The target was a DUF4031 domain-containing protein from Actinomycetes. Its site centred on a helix and the loop that follows it, and the binder was a 117-residue nanobody.

Target sequence: MTLYIDPPNWPGHGRMWSHLVSDVSFEELHAGAAAIGCPPRAFDGDHYDIPAERYADAVAAGAVEVGSKELVQRLTAAGLRRPKGRPRA

Starting nanobody: EVQLVESGGGLVQPGGSLRLSCAASGGTSDTYGWGWFRQAPGKEREFVAAILTDDGVTAYADSVKGRFTISADNSKNTAYLQMNSLKPEDTAVYYCAKSSYSGTLDWGQGTLVTVSS

Predicted starting complex, target first:
Amino acid sequence: MTLYIDPPNWPGHGRMWSHLVSDVSFEELHAGAAAIGCPPRAFDGDHYDIPAERYADAVAAGAVEVGSKELVQRLTAAGLRRPKGRPRA
Amino acid sequence: EVQLVESGGGLVQPGGSLRLSCAASGGTSDTYGWGWFRQAPGKEREFVAAILTDDGVTAYADSVKGRFTISADNSKNTAYLQMNSLKPEDTAVYYCAKSSYSGTLDWGQGTLVTVSS
Repeated sequence: MTLYIDPPNWPGHGRMWSHLVSDVSFEELHAGAAAIGCPPRAFDGDHYDIPAERYADAVAAGAVEVGSKELVQRLTAAGLRRPKGRPRA
Repeated sequence: EVQLVESGGGLVQPGGSLRLSCAASGGTSDTYGWGWFRQAPGKEREFVAAILTDDGVTAYADSVKGRFTISADNSKNTAYLQMNSLKPEDTAVYYCAKSSYSGTLDWGQGTLVTVSS
């Protein structure tokens, strides 16, 4: 399993957010996100919205820290890209 | 109050097998998924395996793929980790975790697995 996450630099709803993606499958993403306590409602098209306080759990689960541009590149290369990959806040 | 009790750890030779169990008690009808993590002495906790309770979808750390299998028995509110072809590098305290649909996460106290010749 290889999940990717960007730094929690995205403001929204009074909080800071990261995005968690898979470069393999949505099934892998759903299982990995569940293991760190992400509820299913946090899924938005092709990623999970991760609040800053859960960022360390994602890294402990093996998520590779990358920039937001690289997240989109990896989603596209895996064929998983959906065109609304982040909240507007 | 949810309580998770891990069992099945112990001392095993390289190449051997162990089966870990994690039983939840205390009203756990909203279980979304299970996870196994491990922590070796002096290292950070790392992900091992996960399973979704609804459809049985799984994910594994690359270091354990093909050797470990996570499973769940929803009627017993229990998760399992079958560990085959064990290596000394698998030596760690293994923790189970249980997640809910609302985003809560519960942890067990851990069970020690030692792989040594």

Nothing was measured: every structure and outcome here came from a prediction model. Numbering runs sequentially along each chain, not by an antibody scheme.

At the start, CDR2 lay against the target helix around Ala31, CDR1 and CDR3 met the stretch from Ala34 to Pro40, and framework residues touched Met1, Ala35 and Ala61. Each round made replacements in the template, the best nanobody so far.

## Round 1: Tyr32 and Leu52

We begin with Tyr32 to Asp and Leu52 to Tyr. The tyrosine had rested on target Ala34 and Pro40, the leucine on target His30 and Ala31. The predicted affinity trailed the template's by far, and no reliable pose emerged. Charge against a nonpolar patch, or crowding at the helix, could have been responsible.

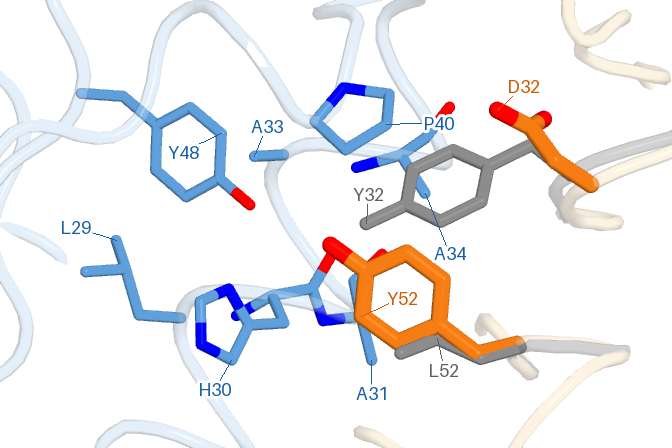
Tyr32 to Asp and Leu52 to Tyr, overlaid on the template pose near target His30, Ala31, Ala34 and Pro40, with old side chains gray, new ones orange and target residues blue. These views use one predicted model apiece and draw its polar contacts as dashes; only those that persist from model to model count as bonds in the text.

## Round 2: Leu105

Leu105 to Ile altered a CDR3 residue lying against target Ile36 and Gly37. Carrying it, the binder was expected to attach less firmly. Isoleucine kept both partners, so the contacts did not explain the loss; perhaps branching nearer the backbone fitted less comfortably.

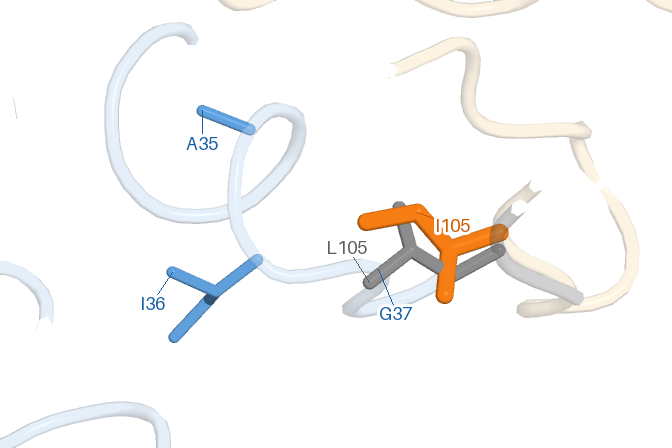
Leu105 to Ile beside target Ala35, Ile36 and Gly37.

## Round 3: Tyr32 and Leu105

Tyr32 to Val, at target Ala34 and Pro40, came with Leu105 to Ile, at target Ile36 and Gly37. The pair was likely a major setback, and its placement was uncertain. Since isoleucine alone had cost less, losing the aromatic ring probably added harm.

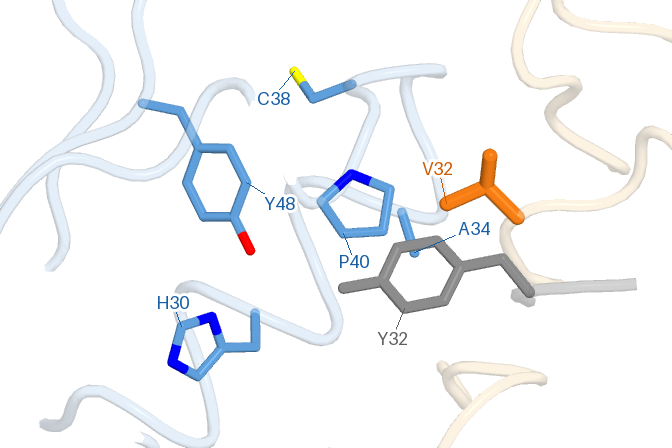
Tyr32 to Val near target Ala34, Cys38 and Pro40.

## Round 4: Leu52 and Leu105

Next came Leu52 to Ser and Leu105 to Thr, where the leucines had covered target His30 and Ala31, and Ile36 and Gly37, respectively. This was likely very detrimental to binding. No dependable pose formed, plausibly because small polar side chains buried less surface.

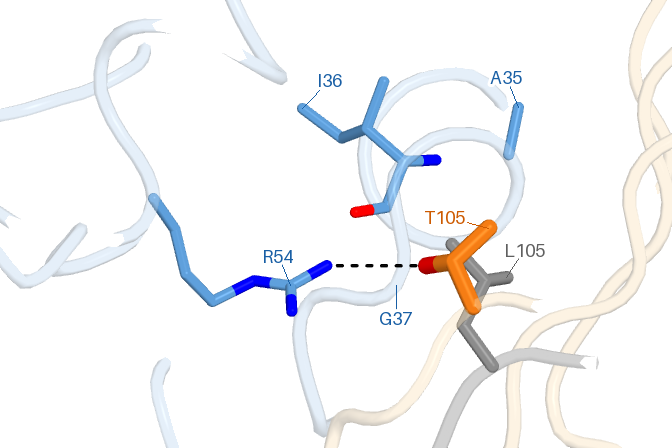
Leu105 to Thr near target Ile36, Gly37 and Arg54.

## Round 5: Ala50 and Gly103

Ala50 to Trp and Gly103 to Trp enlarged two small residues. The alanine had touched target Ala31, and the glycine backbone had hydrogen-bonded to target Arg54. The variant was predicted to be a far weaker binder, with no settled pose. Position 50 may have lacked room, though neither replacement was isolated.

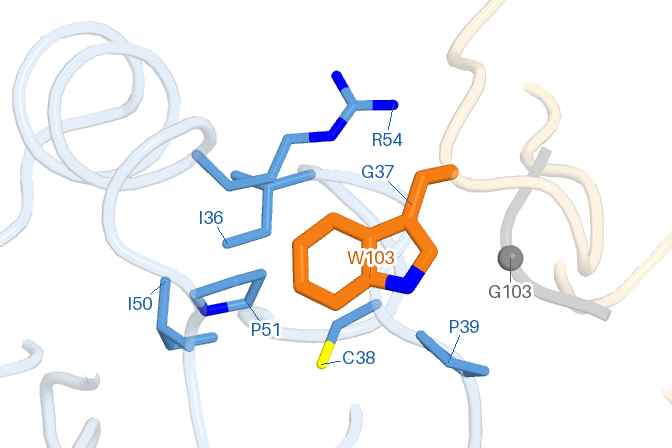
Gly103 to Trp near target Pro39, Ile50, Pro51 and Arg54.

## Round 6: Thr28 and Leu52

Thr28 to Asp changed a residue without lasting target contact, while Leu52 to Asp changed the partner of target His30 and Ala31. The variant was modelled to associate far less readily and could not be placed reliably. Burying a carboxylate against the helix was a plausible cost.

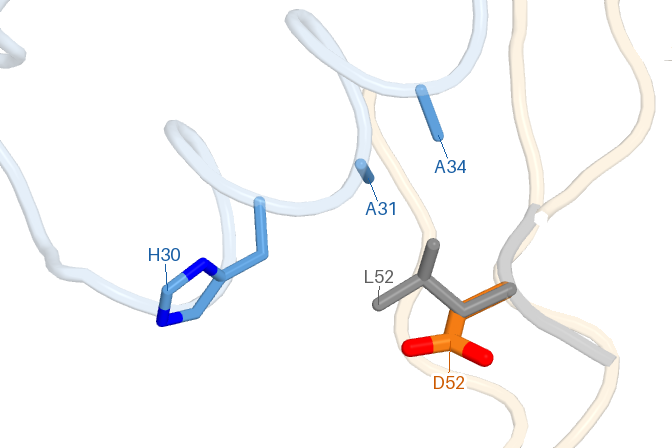
Leu52 to Asp, overlaid on the template pose near target His30, Ala31 and Ala34.

## Round 7: Val57 and Gly103

Val57 to Phe, beside target Glu27, accompanied Gly103 to Val, at the backbone bond to target Arg54. The computed affinity fell far below the template's, and the pose was unresolved. Either the bulky ring or a branched residue in the CDR3 loop might have interfered.

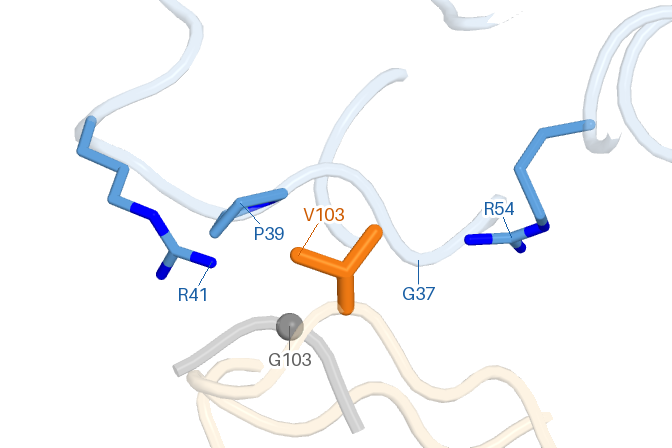
Gly103 to Val near target Gly37, Pro39, Arg41 and Arg54.

## Round 8: Tyr101

Tyr101 to Glu replaced a ring resting on target Pro40. With it, the binder was expected to hold less firmly. Glutamate only grazed target Pro39, Pro40 and Arg41, suggesting that a nearby opposite charge could not make up for the ring's packing against proline.

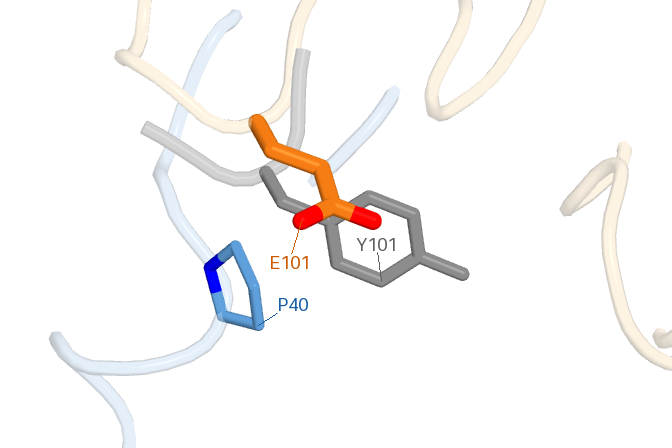
Tyr101 to Glu beside target Pro40.

## Round 9: Ser99 and Tyr101

Ser99 to Ala and Tyr101 to Phe each removed a hydroxyl. The serine had hydrogen-bonded to the backbone of target Ala34, and the tyrosine had met target Pro40. Together they were likely a severe setback, leaving no trustworthy pose. With the ring retained, the serine's lost bond was the likelier suspect.

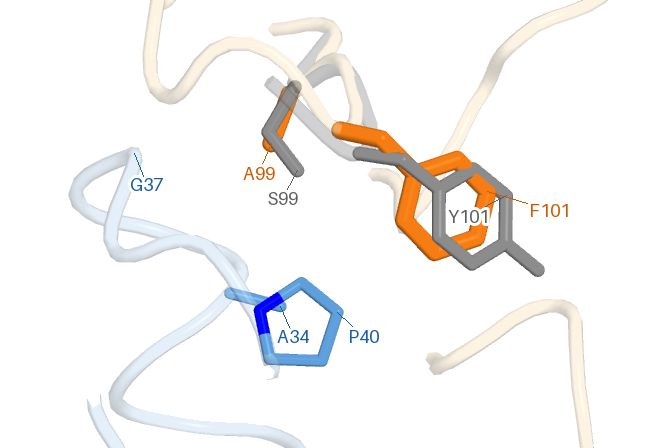
Ser99 to Ala and Tyr101 to Phe, overlaid on the template pose near target Ala34, Gly37 and Pro40.

## Round 10: Ala50 and Ser99

Ala50 to Pro, at target Ala31, came with Ser99 to Thr, at the bond to target Ala34. The pair was likely beneficial for binding and became the template.

Proline touched target Met1, Ala31 and Gly32. Threonine kept the bond and added another to the backbone of target Gly37. Binder Phe47 gained target Gly32 and Ile36, although Gly103 lost its bond to Arg54. Modest added bulk may have tightened the fit, but the credit could not be divided.

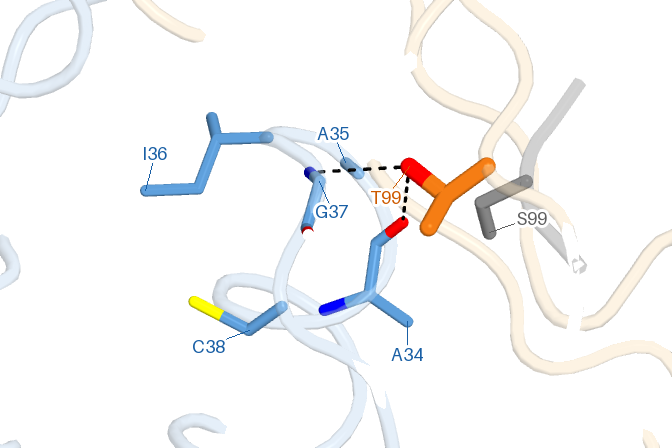
Ser99 to Thr beside target Ala34, Ile36 and Gly37.

## Round 11: Gly103 and Leu105

Gly103 to Trp was paired with Leu105 to Ile. The glycine now only brushed target Gly37 and Pro39, while the leucine lay on target Ile36 and Gly37. The variant was predicted to be a much weaker binder.

Yet tryptophan reached target Cys38, Pro39, Ala42, Ile50, Pro51 and Arg54, restoring the backbone bond to Arg54. Isoleucine kept only target Ile36, and binder Thr99 lost its bond to Gly37. The contacts hardly explained so large a drop, though isoleucine had already hurt on its own.

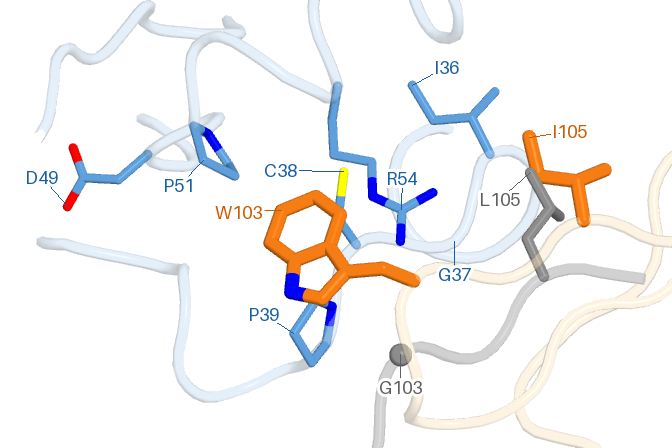
Gly103 to Trp and Leu105 to Ile among target Ile36, Pro39, Pro51 and Arg54.

## Round 12: Leu52

Leu52 to Ile reshaped the side chain on target His30 and Ala31. The variant was modelled to associate more readily and was carried forward. Isoleucine kept both partners and added target Ala34, apparently matching the helix better at the same size and hydrophobicity.

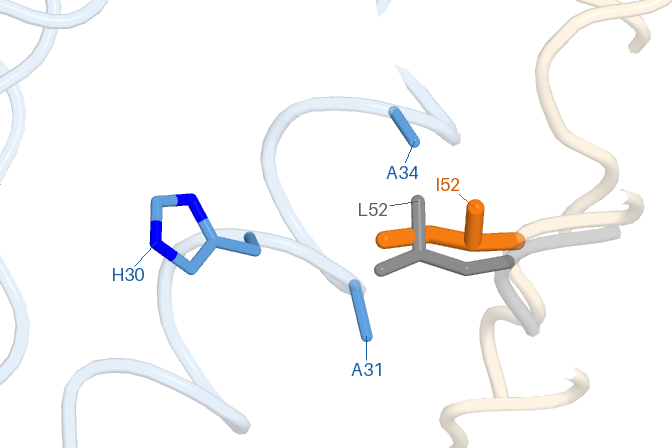
Leu52 to Ile beside target His30, Ala31 and Ala34.

## Round 13: Val57 and Gly103

Val57 to Thr, against target Glu27, joined Gly103 to Trp, where glycine had skimmed target Gly37 and Pro39. The predicted affinity exceeded the template's, and both replacements were kept.

Threonine stayed on Glu27, perhaps a better polar match. Tryptophan spread across target Gly37 to Pro39, Ala42, Ile50, Pro51 and Arg54, its backbone bonding to Arg54. Binder Tyr101 gained a backbone bond to target Arg41, while Thr99 lost its bond to target Gly37 and Leu105 its contact there. The large ring probably helped, but its earlier showings suggested that this depended on the accompanying residues.

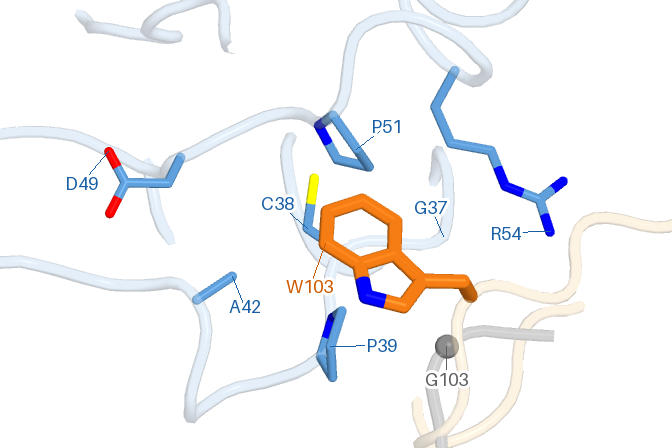
Gly103 to Trp among target Pro39, Ala42, Pro51 and Arg54.

## Round 14: Thr99

Thr99 to Ser trimmed a residue that bonded to target Ala34 and packed along Ala34 to Gly37. The binder was expected to attach about as firmly, and the template stayed. Serine lost the packing but kept the bond, while binder Leu105 regained target Gly37. The hydroxyl seemed to matter more than the methyl.

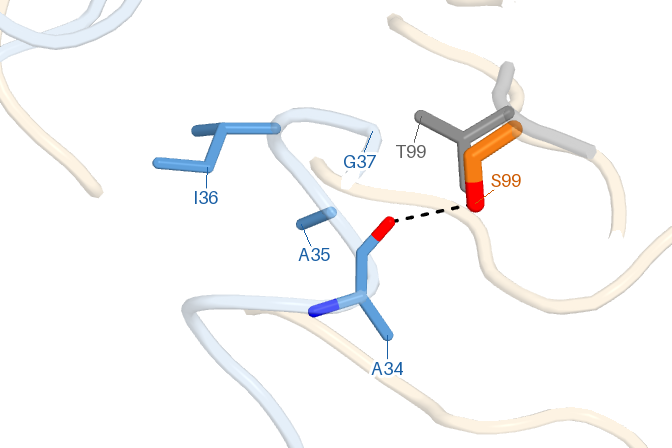
Thr99 to Ser beside target Ala34, Ala35, Ile36 and Gly37.

## Round 15: Gly33 and Thr99

Gly33 to Thr enlarged a residue in faint contact with target Ala34, and Thr99 to Val removed the hydroxyl bonded to that same alanine. This was likely a large setback, with no reliable pose. The missing bond, crowding at position 33, or both could account for it.

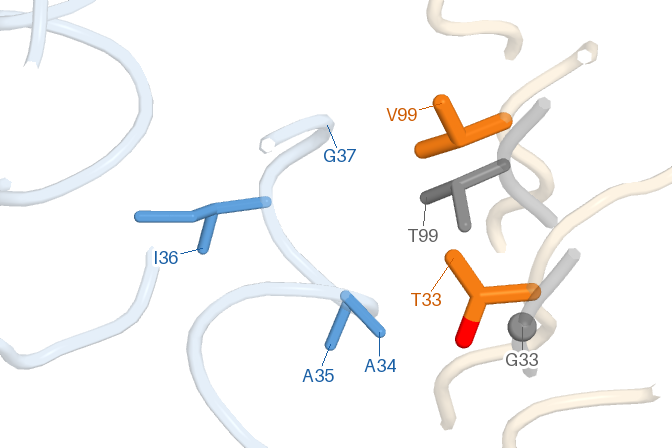
Gly33 to Thr and Thr99 to Val near target Ala34 to Gly37.

## Round 16: Gly35 and Ile52

Gly35 to Pro, at a light contact with target Ala35, came with Ile52 to Thr, at target His30, Ala31 and Ala34. The pair was likely highly detrimental to binding, and the pose was uncertain. Proline may have distorted the nanobody's strand, while threonine offered less nonpolar surface.

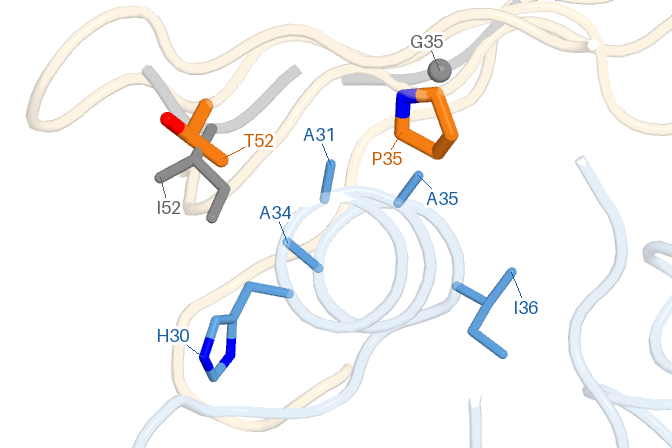
Gly35 to Pro and Ile52 to Thr, overlaid on the template pose near target His30, Ala31, Ala34 and Ala35.

## Round 17: Gly35

Gly35 to Asn put a side chain where glycine had just reached target Ala35. The variant was computed to be a far weaker binder, without a dependable pose. The helix probably sat too close to leave room, so a residue with little contact still mattered.

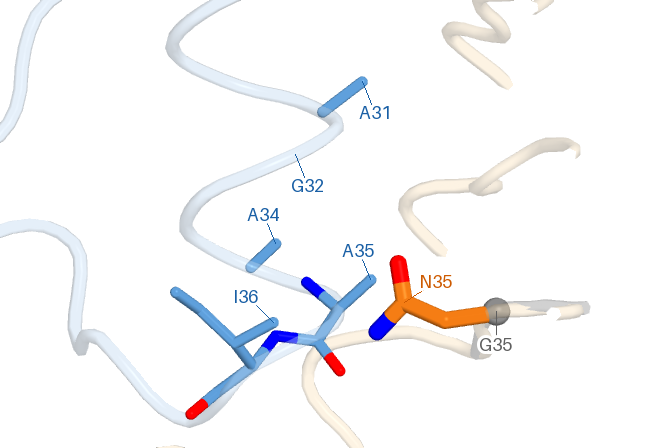
Gly35 to Asn, overlaid on the template pose near target Ala31, Ala34 and Ala35.

## Round 18: Tyr32 and Tyr101

Tyr32 to Ile and Tyr101 to Thr removed both rings on target Pro40. The first tyrosine had also touched target Ala34, and the second's backbone had bonded to target Arg41. The variant was predicted to associate far less readily and found no settled pose, presumably because shorter side chains covered the proline poorly.

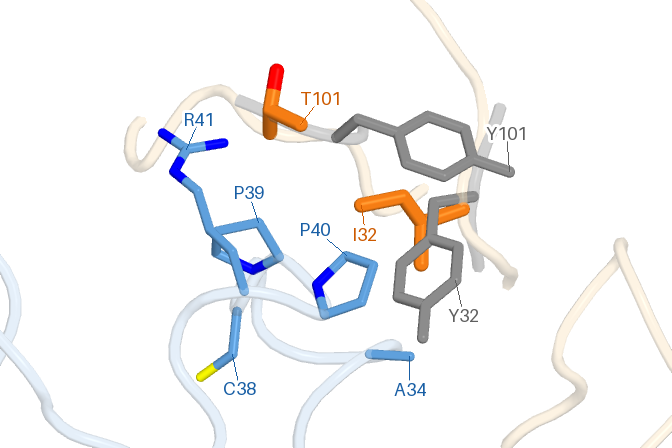
Tyr32 to Ile and Tyr101 to Thr, overlaid on the template pose near target Ala34, Pro40 and Arg41.

## What the target wanted

The best design came from round 13 and carried Ala50 to Pro, Leu52 to Ile, Val57 to Thr, Ser99 to Thr and Gly103 to Trp. It was predicted to bind far better than the starting nanobody, with a confidently modelled interface.

Final sequence: EVQLVESGGGLVQPGGSLRLSCAASGGTSDTYGWGWFRQAPGKEREFVAPIITDDGTTAYADSVKGRFTISADNSKNTAYLQMNSLKPEDTAVYYCAKTSYSWTLDWGQGTLVTVSS

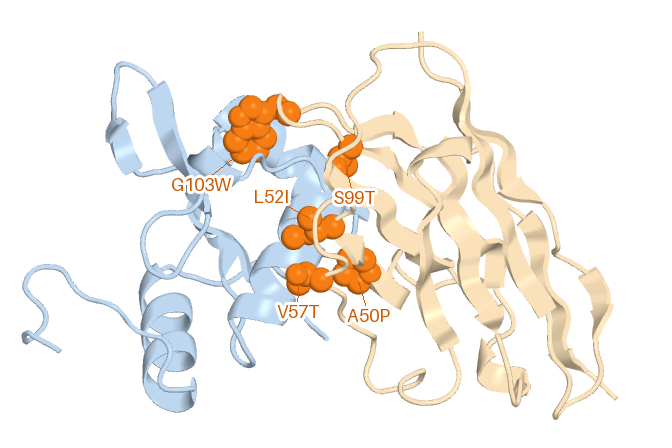
The final complex, with the target pale blue, the binder pale orange and side chains that differ from the start as orange spheres.

Against the target's alanine-rich helix, the predictions favored compact nonpolar residues, Pro50 and Ile52, with Gly35 leaving room and the untested framework Phe37 and Phe47 packing alongside. They favored a small hydroxyl residue at binder position 99 for the backbone of target Ala34, tyrosines at 32 and 101 on target Pro40, and leucine at 105 on target Ile36. Trp103 covered the surface from target Pro39 to Arg54, but paid off only in the design that also had Ile52, Thr57 and Leu105.

The clearest replacements to avoid, each tested alone, were Gly35 to Asn, Tyr101 to Glu and Leu105 to Ile. Paired replacements also argued, less directly, against polar or aromatic residues at 52, great bulk at 50, and losing the ring at 32 or the hydroxyl at 99.